Swaps at the binder interface of a minibinder against Fumarase D

The target is Fumarase D from the bacterium Shimwellia blattae; the chain shown may be one domain of the protein.

Target sequence: MAEKYVTLSSSEKGGHMDYRNHPLFPEMCRVIGQVVLEIHEFGLAPKSLVIAGMLRTTLAGKQHQLAPETRAAMEMAITLMAPPPDEAP

Starting binder, a minibinder of 90 residues: SEEEEEIRYKIRQILRLAREYDVEIDDEEEAVELFVLATLSSESIRAFIAHVLFMRAEGEGSREDLREAIEALIRKLRRKAAELAAAEAQ

This is the structural model for those sequences.
């Protein structure tokens, strides 16, 4: 059972595919969409940097007013939009 | 109020950044109070101010990214302030 299929696929797919299978995926999409519309109203392109920044500052400003599900979805979206620094140019 | 004073402090920081990045602002003294009112009226403006200040403090984004954000923020503040001023004149 330690065949070659388990080594590569499960590690990579687990890391990249978790957000689509996560129970909070619909809520994550909703909060990203709201932020994109806010950024649009400022006249900016909704780049990942700005999306993550707006989510981060929203969490900091009203974390205690947010439902736990919404807070977790925002944290997940920030991680998605501002990935760890490793594969720059 | 205390919230208003905190916002005024942040607005003055934004104006200092605008000067540093060559973003024009006419009559800064008059603009401060109008921008405070605009900020009190909009949670999205409050969040974006915090984002700009965070970008500067942490060095996040390129210089052009920060300049673009400051320009967008000033533009939004002016638009909101104009809306409030027009309503007051009624």
């Amino acid at each position: 059972m330690a065949e070659k299929y388990v080594t590569l696929s499960s590690s990579e797919k687990g890391g990249h595919m978790d957000y689509r299978n996560h129970p909070l995926f619909p809520e994550m999409c909703r909060v990203i969409g709201q932020v994109v519309l806010e950024i649009h109203e400022f006249g900016l392109a909704p780049k990942s940097l700005v999306i993550a920044g707006m989510l981060r500052t929203t969490l900091a400003g009203k974390q205690h007013q947010l439902a736990p599900e919404t807070r977790a979805a925002m944290e997940m979206a920030i991680t998605l939009m501002a990935p760890p620094p490793d594969e720059a140019p | 109020s205390e919230e208003e004073e905190e916002i005024r402090y942040k607005i003055r920081q934004i104006l200092r950044l605008a000067r540093e990045y060559d973003v024009e602002i006419d009559d800064e003294e008059e603009a401060v109070e109008l921008f405070v009112l605009a900020t009190l009226s909009s949670e999205s403006i409050r969040a974006f101010i915090a984002h700009v200040l965070f970008m500067r403090a942490e060095g996040e984004g390129s210089r052009e990214d920060l300049r673009e954000a400051i320009e967008a923020l000033i533009r939004k503040l002016r638009r909101k302030a104009a809306e409030l001023a027009a309503a007051e004149a009624q």

Structures and outcomes alike were computed: a score from a structure prediction model, not a laboratory assay, decided how each variant ranked. Whether any of these designs binds in reality is unknown.

The site on the target combines a nonpolar surface with a basic one. F42, L44, L49, V50 and M54 supply the nonpolar side chains, G53 leaves an open spot among them, and K47, R56 and K62 bring positive charge. E41, G43 and T57 complete the site. Most of these residues lie in helices, while G43, L44 and K47 lie in loops.

The starting binder met this surface with its helices 3 and 4 and the loop between them. On helix 3, F48 lay against the target's F42, L44 and M54, H51 sat on G53, F54 rested on R56, and E43 formed a salt bridge with K62. A47 and A50, on the same helix, met T57, and A47 also touched M54. In the loop, E60 paired with the target's R56 and touched L49. On helix 4, E68 paired with K47 and touched L44, A72 also met L44, R75 hydrogen-bonded to the backbone of F42, and K76 lay along F42. Each variant below was built from the best design so far, beginning with this one.

1. The first variant carried A72M. A72, on binder helix 4, made a small contact with the target's L44, and the swap put a long, flexible side chain in its place. One would expect the A72M variant, compared with the best design so far, to bind the target much more weakly. The model gave no dependable placement for M72, so its contacts could not be read. A likely reason is size: methionine is much larger than alanine and may not fit where the two surfaces meet closely.

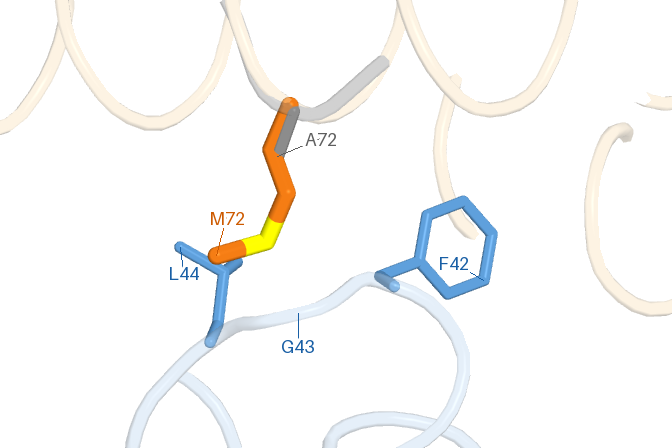
Close-up of A72M laid onto the earlier design's pose, with the old side chain in gray, the new one in orange and target residues F42, G43 and L44 in blue. Throughout, dashed lines are the polar contacts of just the one model drawn; the text goes by what most predictions agree on, which may be fewer bonds.

2. The next variant joined two swaps, H51F/K76H. H51, on helix 3, touched the target's G53, and K76, on helix 4, lay along F42. Against the best design so far, H51F/K76H was predicted to lose on binding. F51 gained contacts, reaching V50 and M54 as well as G53, while H76 kept the contact with F42. The contacts therefore do not explain the loss, and the pair does not show which swap was responsible.

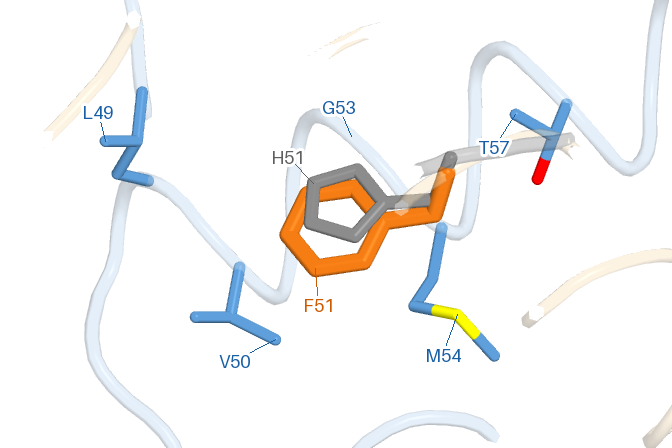
Close-up of H51F with target residues L49, V50, G53, M54 and T57.

3. This variant carried I45D/A72I. I45, on helix 3, only grazed the target's F42, and A72 touched L44. The predicted binding call for I45D/A72I against the target was a large loss. Neither new side chain was placed reliably. Aspartate would bring a negative charge close to the nonpolar ring of F42, which is a plausible cost, but the bulkier I72 could equally have contributed.

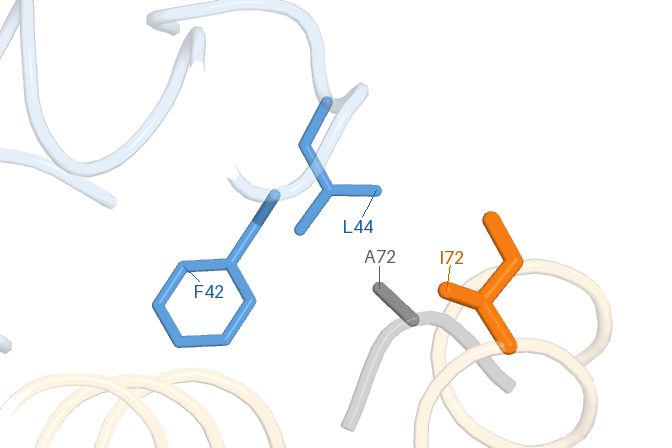
Close-up of A72I with target residues F42 and L44.

4. Two helix 4 residues changed together in E68M/R75H. E68 formed a salt bridge with the target's K47 and touched L44, and the side chain of R75 hydrogen-bonded to the backbone of F42. One would expect the E68M/R75H variant, compared with the best design so far, to bind the target much more weakly. No trustworthy pose emerged for either new residue. Methionine carries no charge and cannot replace the salt bridge to K47, which probably hurt, though the part played by R75H remains open.

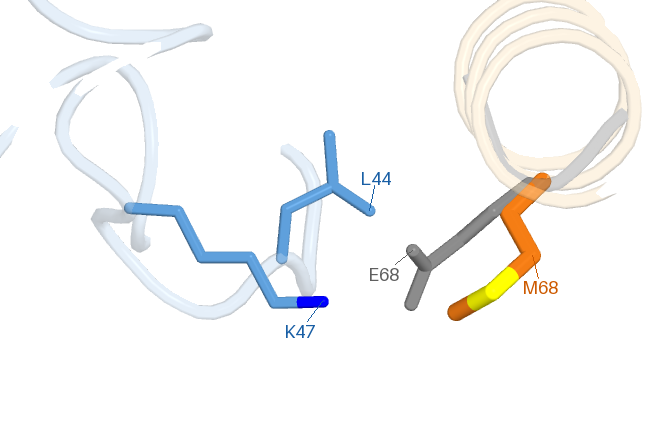
Close-up of E68M laid onto the earlier design's pose, with target residues L44 and K47.

5. The variant L37R/F54N changed one residue away from the contact surface and one within it. L37, on helix 2, had no lasting contact with the target, while F54, on helix 3, rested on the target's R56. Against the best design so far, L37R/F54N was predicted to win on binding. R37 also made no lasting contact, and N54 merely brushed T57. The contacts do not account for the gain, and the two swaps were not separated. Both were carried forward in the new best design.

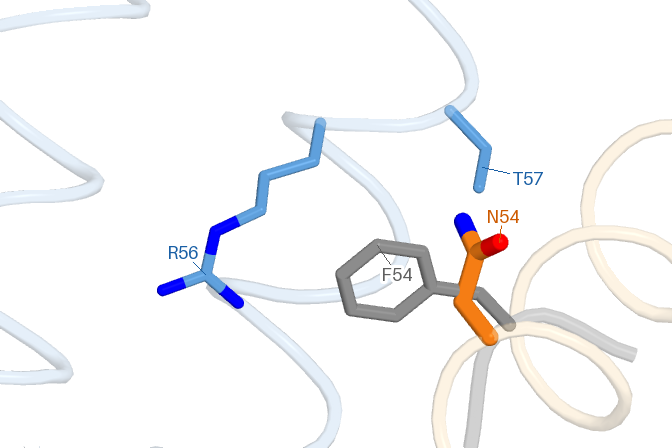
Close-up of F54N with target residues R56 and T57.

6. H51F was then made alone on the updated design. There, H51 touched the target's V50 and G53. The predicted binding call for H51F against the target was a gain. F51 kept both contacts and added M54, although the backbone hydrogen bond from the binder's A47 to T57 was lost. Phenylalanine is larger and less polar than histidine, which probably suits the nonpolar side chains of V50 and M54. The swap was carried forward, so the best design so far held L37R, F54N and H51F.

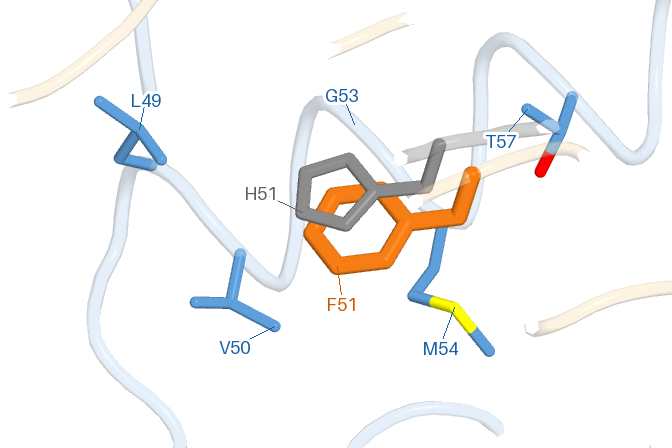
Close-up of H51F with target residues L49, V50, G53, M54 and T57.

7. The same position changed again in F51K, which replaced the aromatic ring touching the target's V50, G53 and M54 with a charged chain. One would expect the F51K variant, compared with the best design so far, to bind the target much more weakly. The model could not place K51 with confidence. Lysine's positive charge is probably a poor match for a surface made largely of nonpolar side chains.

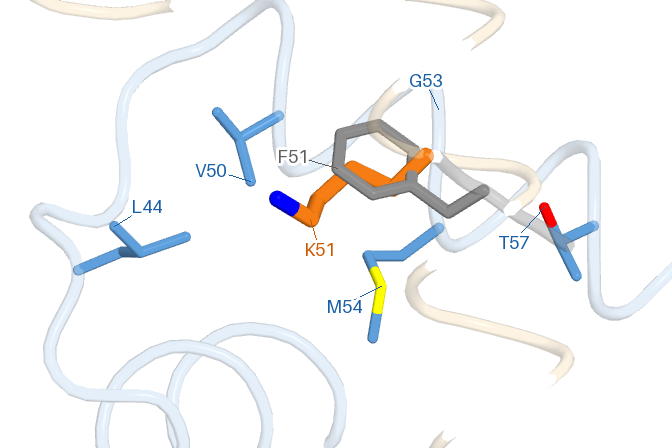
Close-up of F51K with target residues L44, V50, G53, M54 and T57.

8. The single swap D65H fell on helix 4, where D65 formed a salt bridge with the target's K47. Against the best design so far, D65H was predicted to lose heavily on binding. The pose around H65 was too uncertain to read. Histidine does not carry the negative charge that pairs with lysine, so the loss of that attraction is the likely reason.

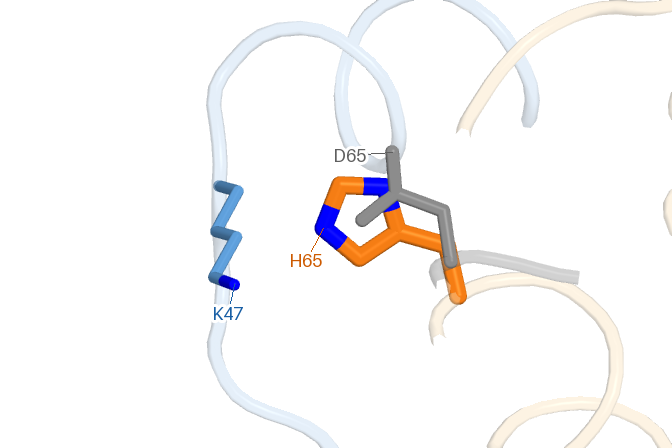
Close-up of D65H with target residue K47.

9. E60D/R75L paired a loop swap with one on helix 4. E60 formed a salt bridge with the target's R56, and the side chain of R75 hydrogen-bonded to the backbone of F42. The predicted binding call for E60D/R75L against the target was a large loss. D60 kept the salt bridge and also touched G53, but L75 found no lasting contact, and the neighboring I45 lost its hold on F42. Leucine's nonpolar side chain cannot make the hydrogen bond that arginine made. That points toward R75L, without proving it.

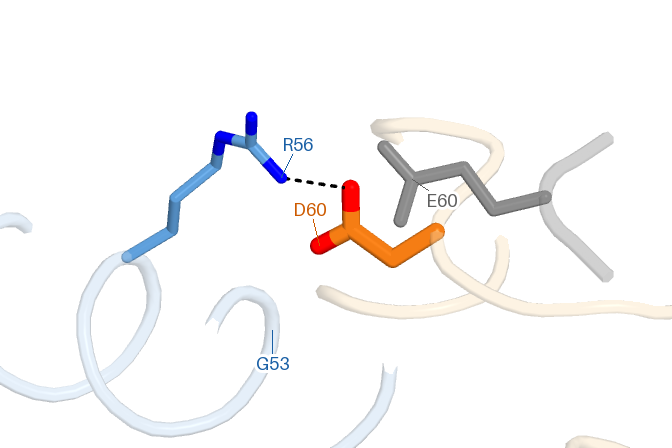
Close-up of E60D with target residues G53 and R56.

10. S44P/I45A altered two adjacent residues on helix 3, both of which touched the target's F42. One would expect the S44P/I45A variant, compared with the best design so far, to bind the target much more weakly. P44 still met F42, while A45 only skimmed it. Alanine is much smaller than isoleucine and offers less nonpolar surface to the ring, a likely part of the loss, but the share due to proline is unknown.

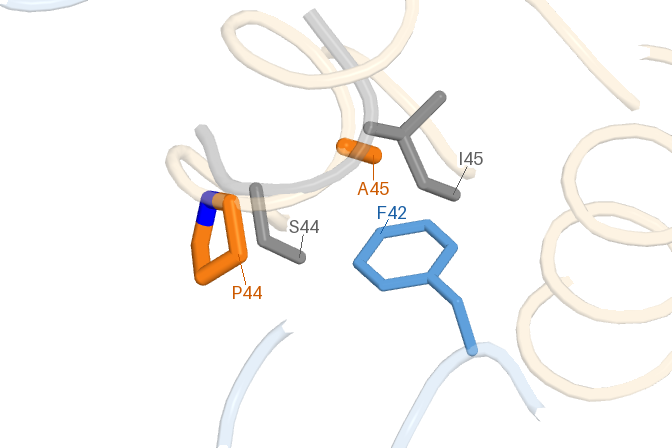
Close-up of S44P and I45A with target residue F42.

11. S44P appeared again, this time in S44P/K76H. Both S44 and K76 touched the target's F42, from helix 3 and helix 4 respectively. Against the best design so far, S44P/K76H was predicted to lose heavily on binding. H76 kept its contact, but P44 was left with only a glancing one. I45 and A72 also came away from F42, and R75 lost its hydrogen bond to the F42 backbone. The loss fits this wider loosening around F42, though neither swap can be singled out as its source.

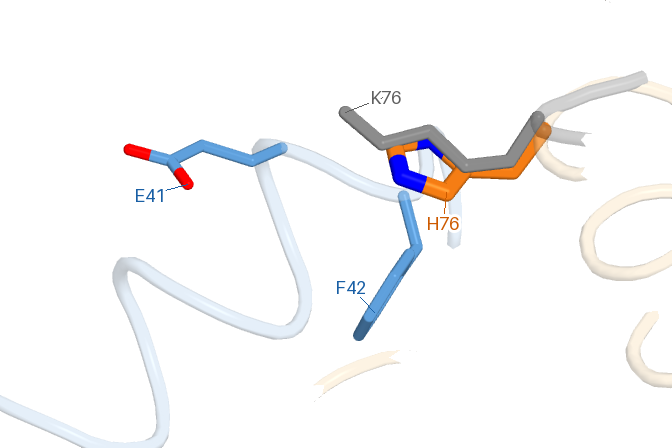
Close-up of K76H with target residues E41 and F42.

12. F48L/E60I changed two established contacts. F48, on helix 3, lay against the target's F42, L44 and M54, while E60, in the loop, formed a salt bridge with R56. The predicted binding call for F48L/E60I against the target was a large loss. L48 reached only F42, and I60 touched G53 and R56 without a salt bridge. I45, A72 and R75 also lost their contacts with F42. Isoleucine has no charge to offer R56, and leucine has no aromatic ring, so both swaps plausibly contributed.

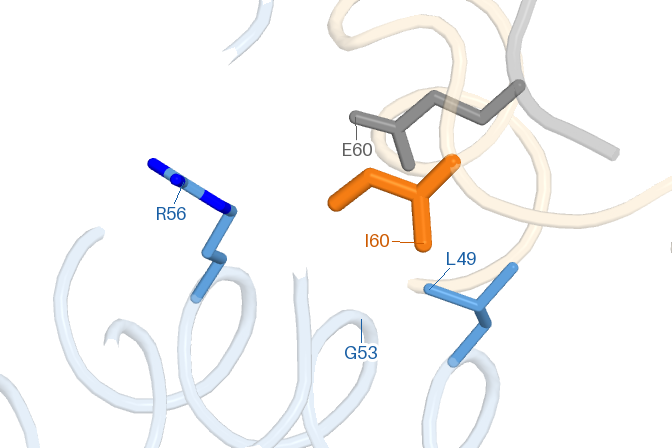
Close-up of E60I with target residues L49, G53 and R56.

13. A72V was tried alone. In the best design so far, A72 touched both F42 and L44 of the target. One would expect the A72V variant, compared with the best design so far, to bind the target much more weakly. V72 had no reliably predicted position. Valine is only modestly larger than alanine, so the likely inference is that there is little room to spare here.

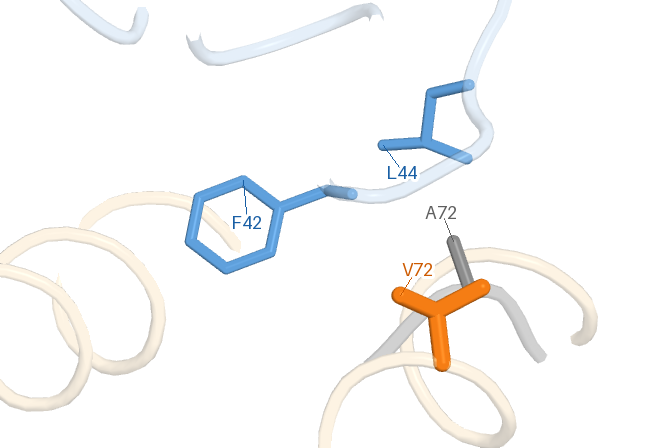
Close-up of A72V with target residues F42 and L44.

14. F48L/F51I replaced both aromatic side chains that helix 3 set against the nonpolar surface. F48 touched the target's F42, L44 and M54, and F51 touched V50, G53 and M54. Against the best design so far, F48L/F51I was predicted to lose heavily on binding. Neither replacement settled into a credible pose. Leucine and isoleucine are nonpolar but smaller than phenylalanine and lack its ring, which probably left the surface less well covered. The pair does not divide the loss between the two positions.

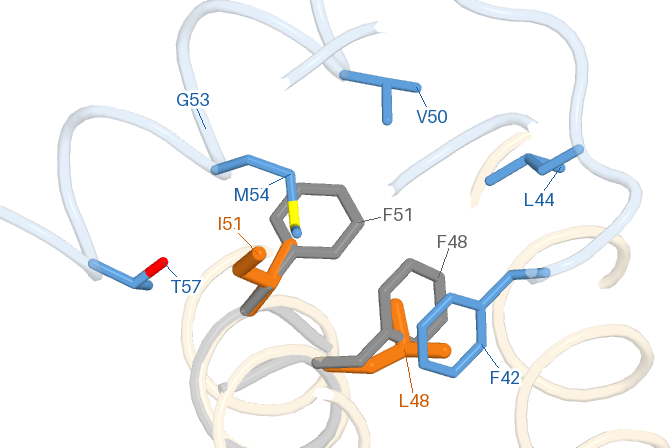
Close-up of F51I and F48L laid onto the earlier design's pose, with target residues F42, L44, V50, G53, M54 and T57.

15. F48Y kept an aromatic ring at position 48 and added a hydroxyl group. The original F48 lay against the target's F42, L44 and M54. The predicted binding call for F48Y against the target was a large loss. Y48 kept all three contacts, but I45 no longer met F42, and R75 lost its hydrogen bond to the F42 backbone. The added polar group probably sits poorly among nonpolar side chains.

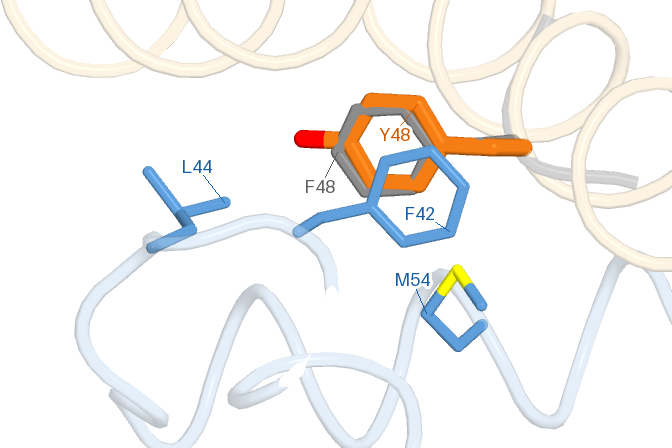
Close-up of F48Y with target residues F42, L44 and M54.

16. S44D/A72N introduced polar groups on two helices. S44 touched the target's F42, and A72 touched F42 and L44. One would expect the S44D/A72N variant, compared with the best design so far, to bind the target much more weakly. The model was unsure where either new side chain belonged. Asparagine is both larger and more polar than alanine, a likely drawback beside F42 and L44, but the charge added by D44 may have mattered as well.

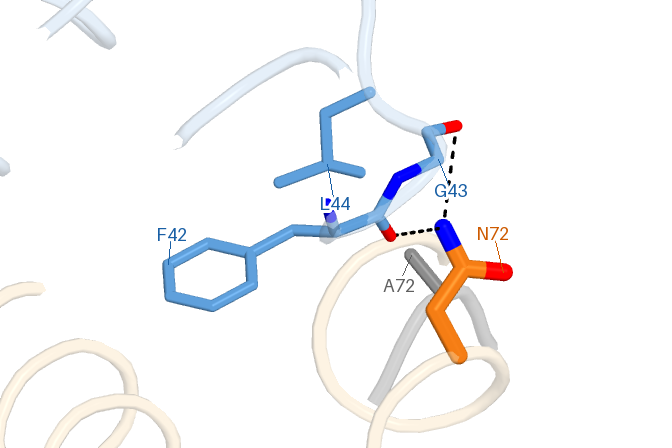
Close-up of A72N with target residues F42, G43 and L44.

17. K76R exchanged one positively charged side chain for another on helix 4, where K76 lay along the target's F42. Against the best design so far, K76R was predicted to lose on binding. R76 kept the contact with F42, and no other contact was seen to change. The contacts do not explain the result. It does suggest that positive charge alone is not all that this position requires.

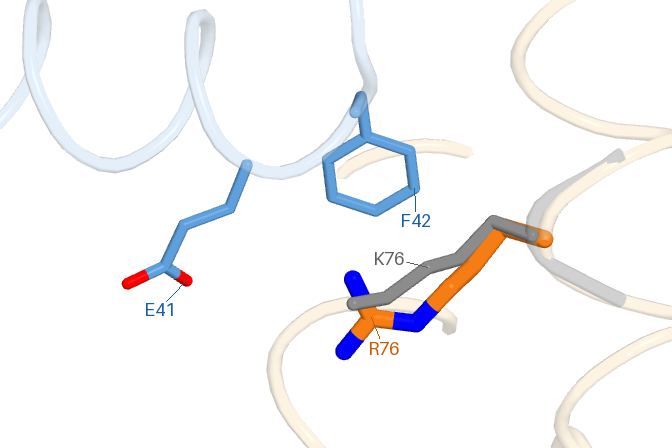
Close-up of K76R with target residues E41 and F42.

18. F48M replaced the ring at position 48 with a flexible nonpolar chain. F48 again lay against the target's F42, L44 and M54. The predicted binding call for F48M against the target was a loss. M48 kept all three contacts, yet I45 and A72 came away from F42, and R75 lost its hydrogen bond to the F42 backbone. Methionine matches phenylalanine in being nonpolar but not in being aromatic, so the missing ring is the likely reason.

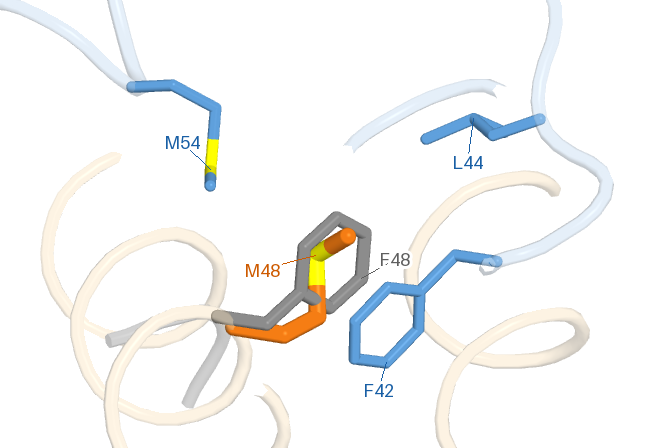
Close-up of F48M with target residues F42, L44 and M54.

The overall best design carried L37R, H51F and F54N, and was predicted to bind the target far better than the starting binder did.

Final binder: SEEEEEIRYKIRQILRLAREYDVEIDDEEEAVELFVRATLSSESIRAFIAFVLNMRAEGEGSREDLREAIEALIRKLRRKAAELAAAEAQ

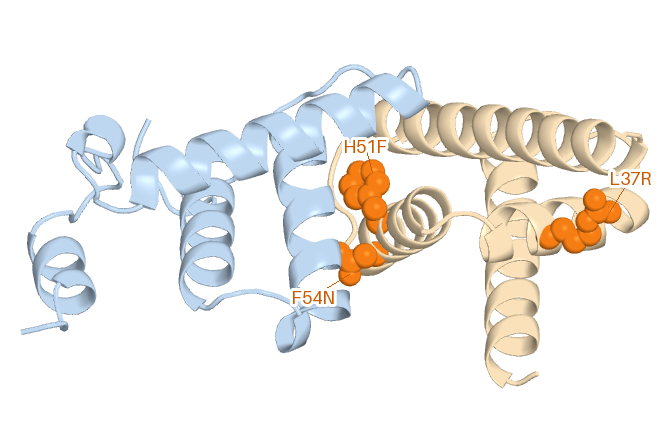
The whole final complex, with the target in pale blue, the binder in pale orange, and the side chains that differ from the start as orange spheres.

The predictions favor a binder that covers the target's nonpolar surface with two phenylalanines on helix 3. F48 spans F42, L44 and M54. Tyrosine and methionine each lost there when tried alone, even with those contacts kept, and leucine lost in two pairs. F51 covers V50, G53 and M54. It gained over histidine when tested alone, lysine lost heavily, and isoleucine lost alongside F48L.

Around F42, the predictions favor keeping close, modest contacts. Position 72 wants alanine: methionine and valine each lost heavily alone, and isoleucine and asparagine lost in pairs. K76 was preferred to arginine in a direct test, and histidine lost there in two pairs. S44, I45 and R75 were changed only in combinations, all of which lost, so keeping them is the cautious choice rather than a proven need.

The target's basic residues call for acidic partners. D65 has the clearest support, since histidine alone lost heavily in its place opposite K47. E68 also pairs with K47, and E60 with R56, but both were tested only in pairs. Aspartate at position 60 kept its salt bridge in a losing pair, so its own effect is unsettled. E43, which pairs with K62, was never varied.

L37R and F54N helped together for reasons the contacts do not show, and their separate contributions remain unknown. Overall, the predictions advise against adding bulk at position 72, placing charge at position 51, or giving up the aromatic ring at position 48. They also caution that a swap can keep its own contacts and still be predicted to weaken binding, sometimes as neighboring contacts are lost.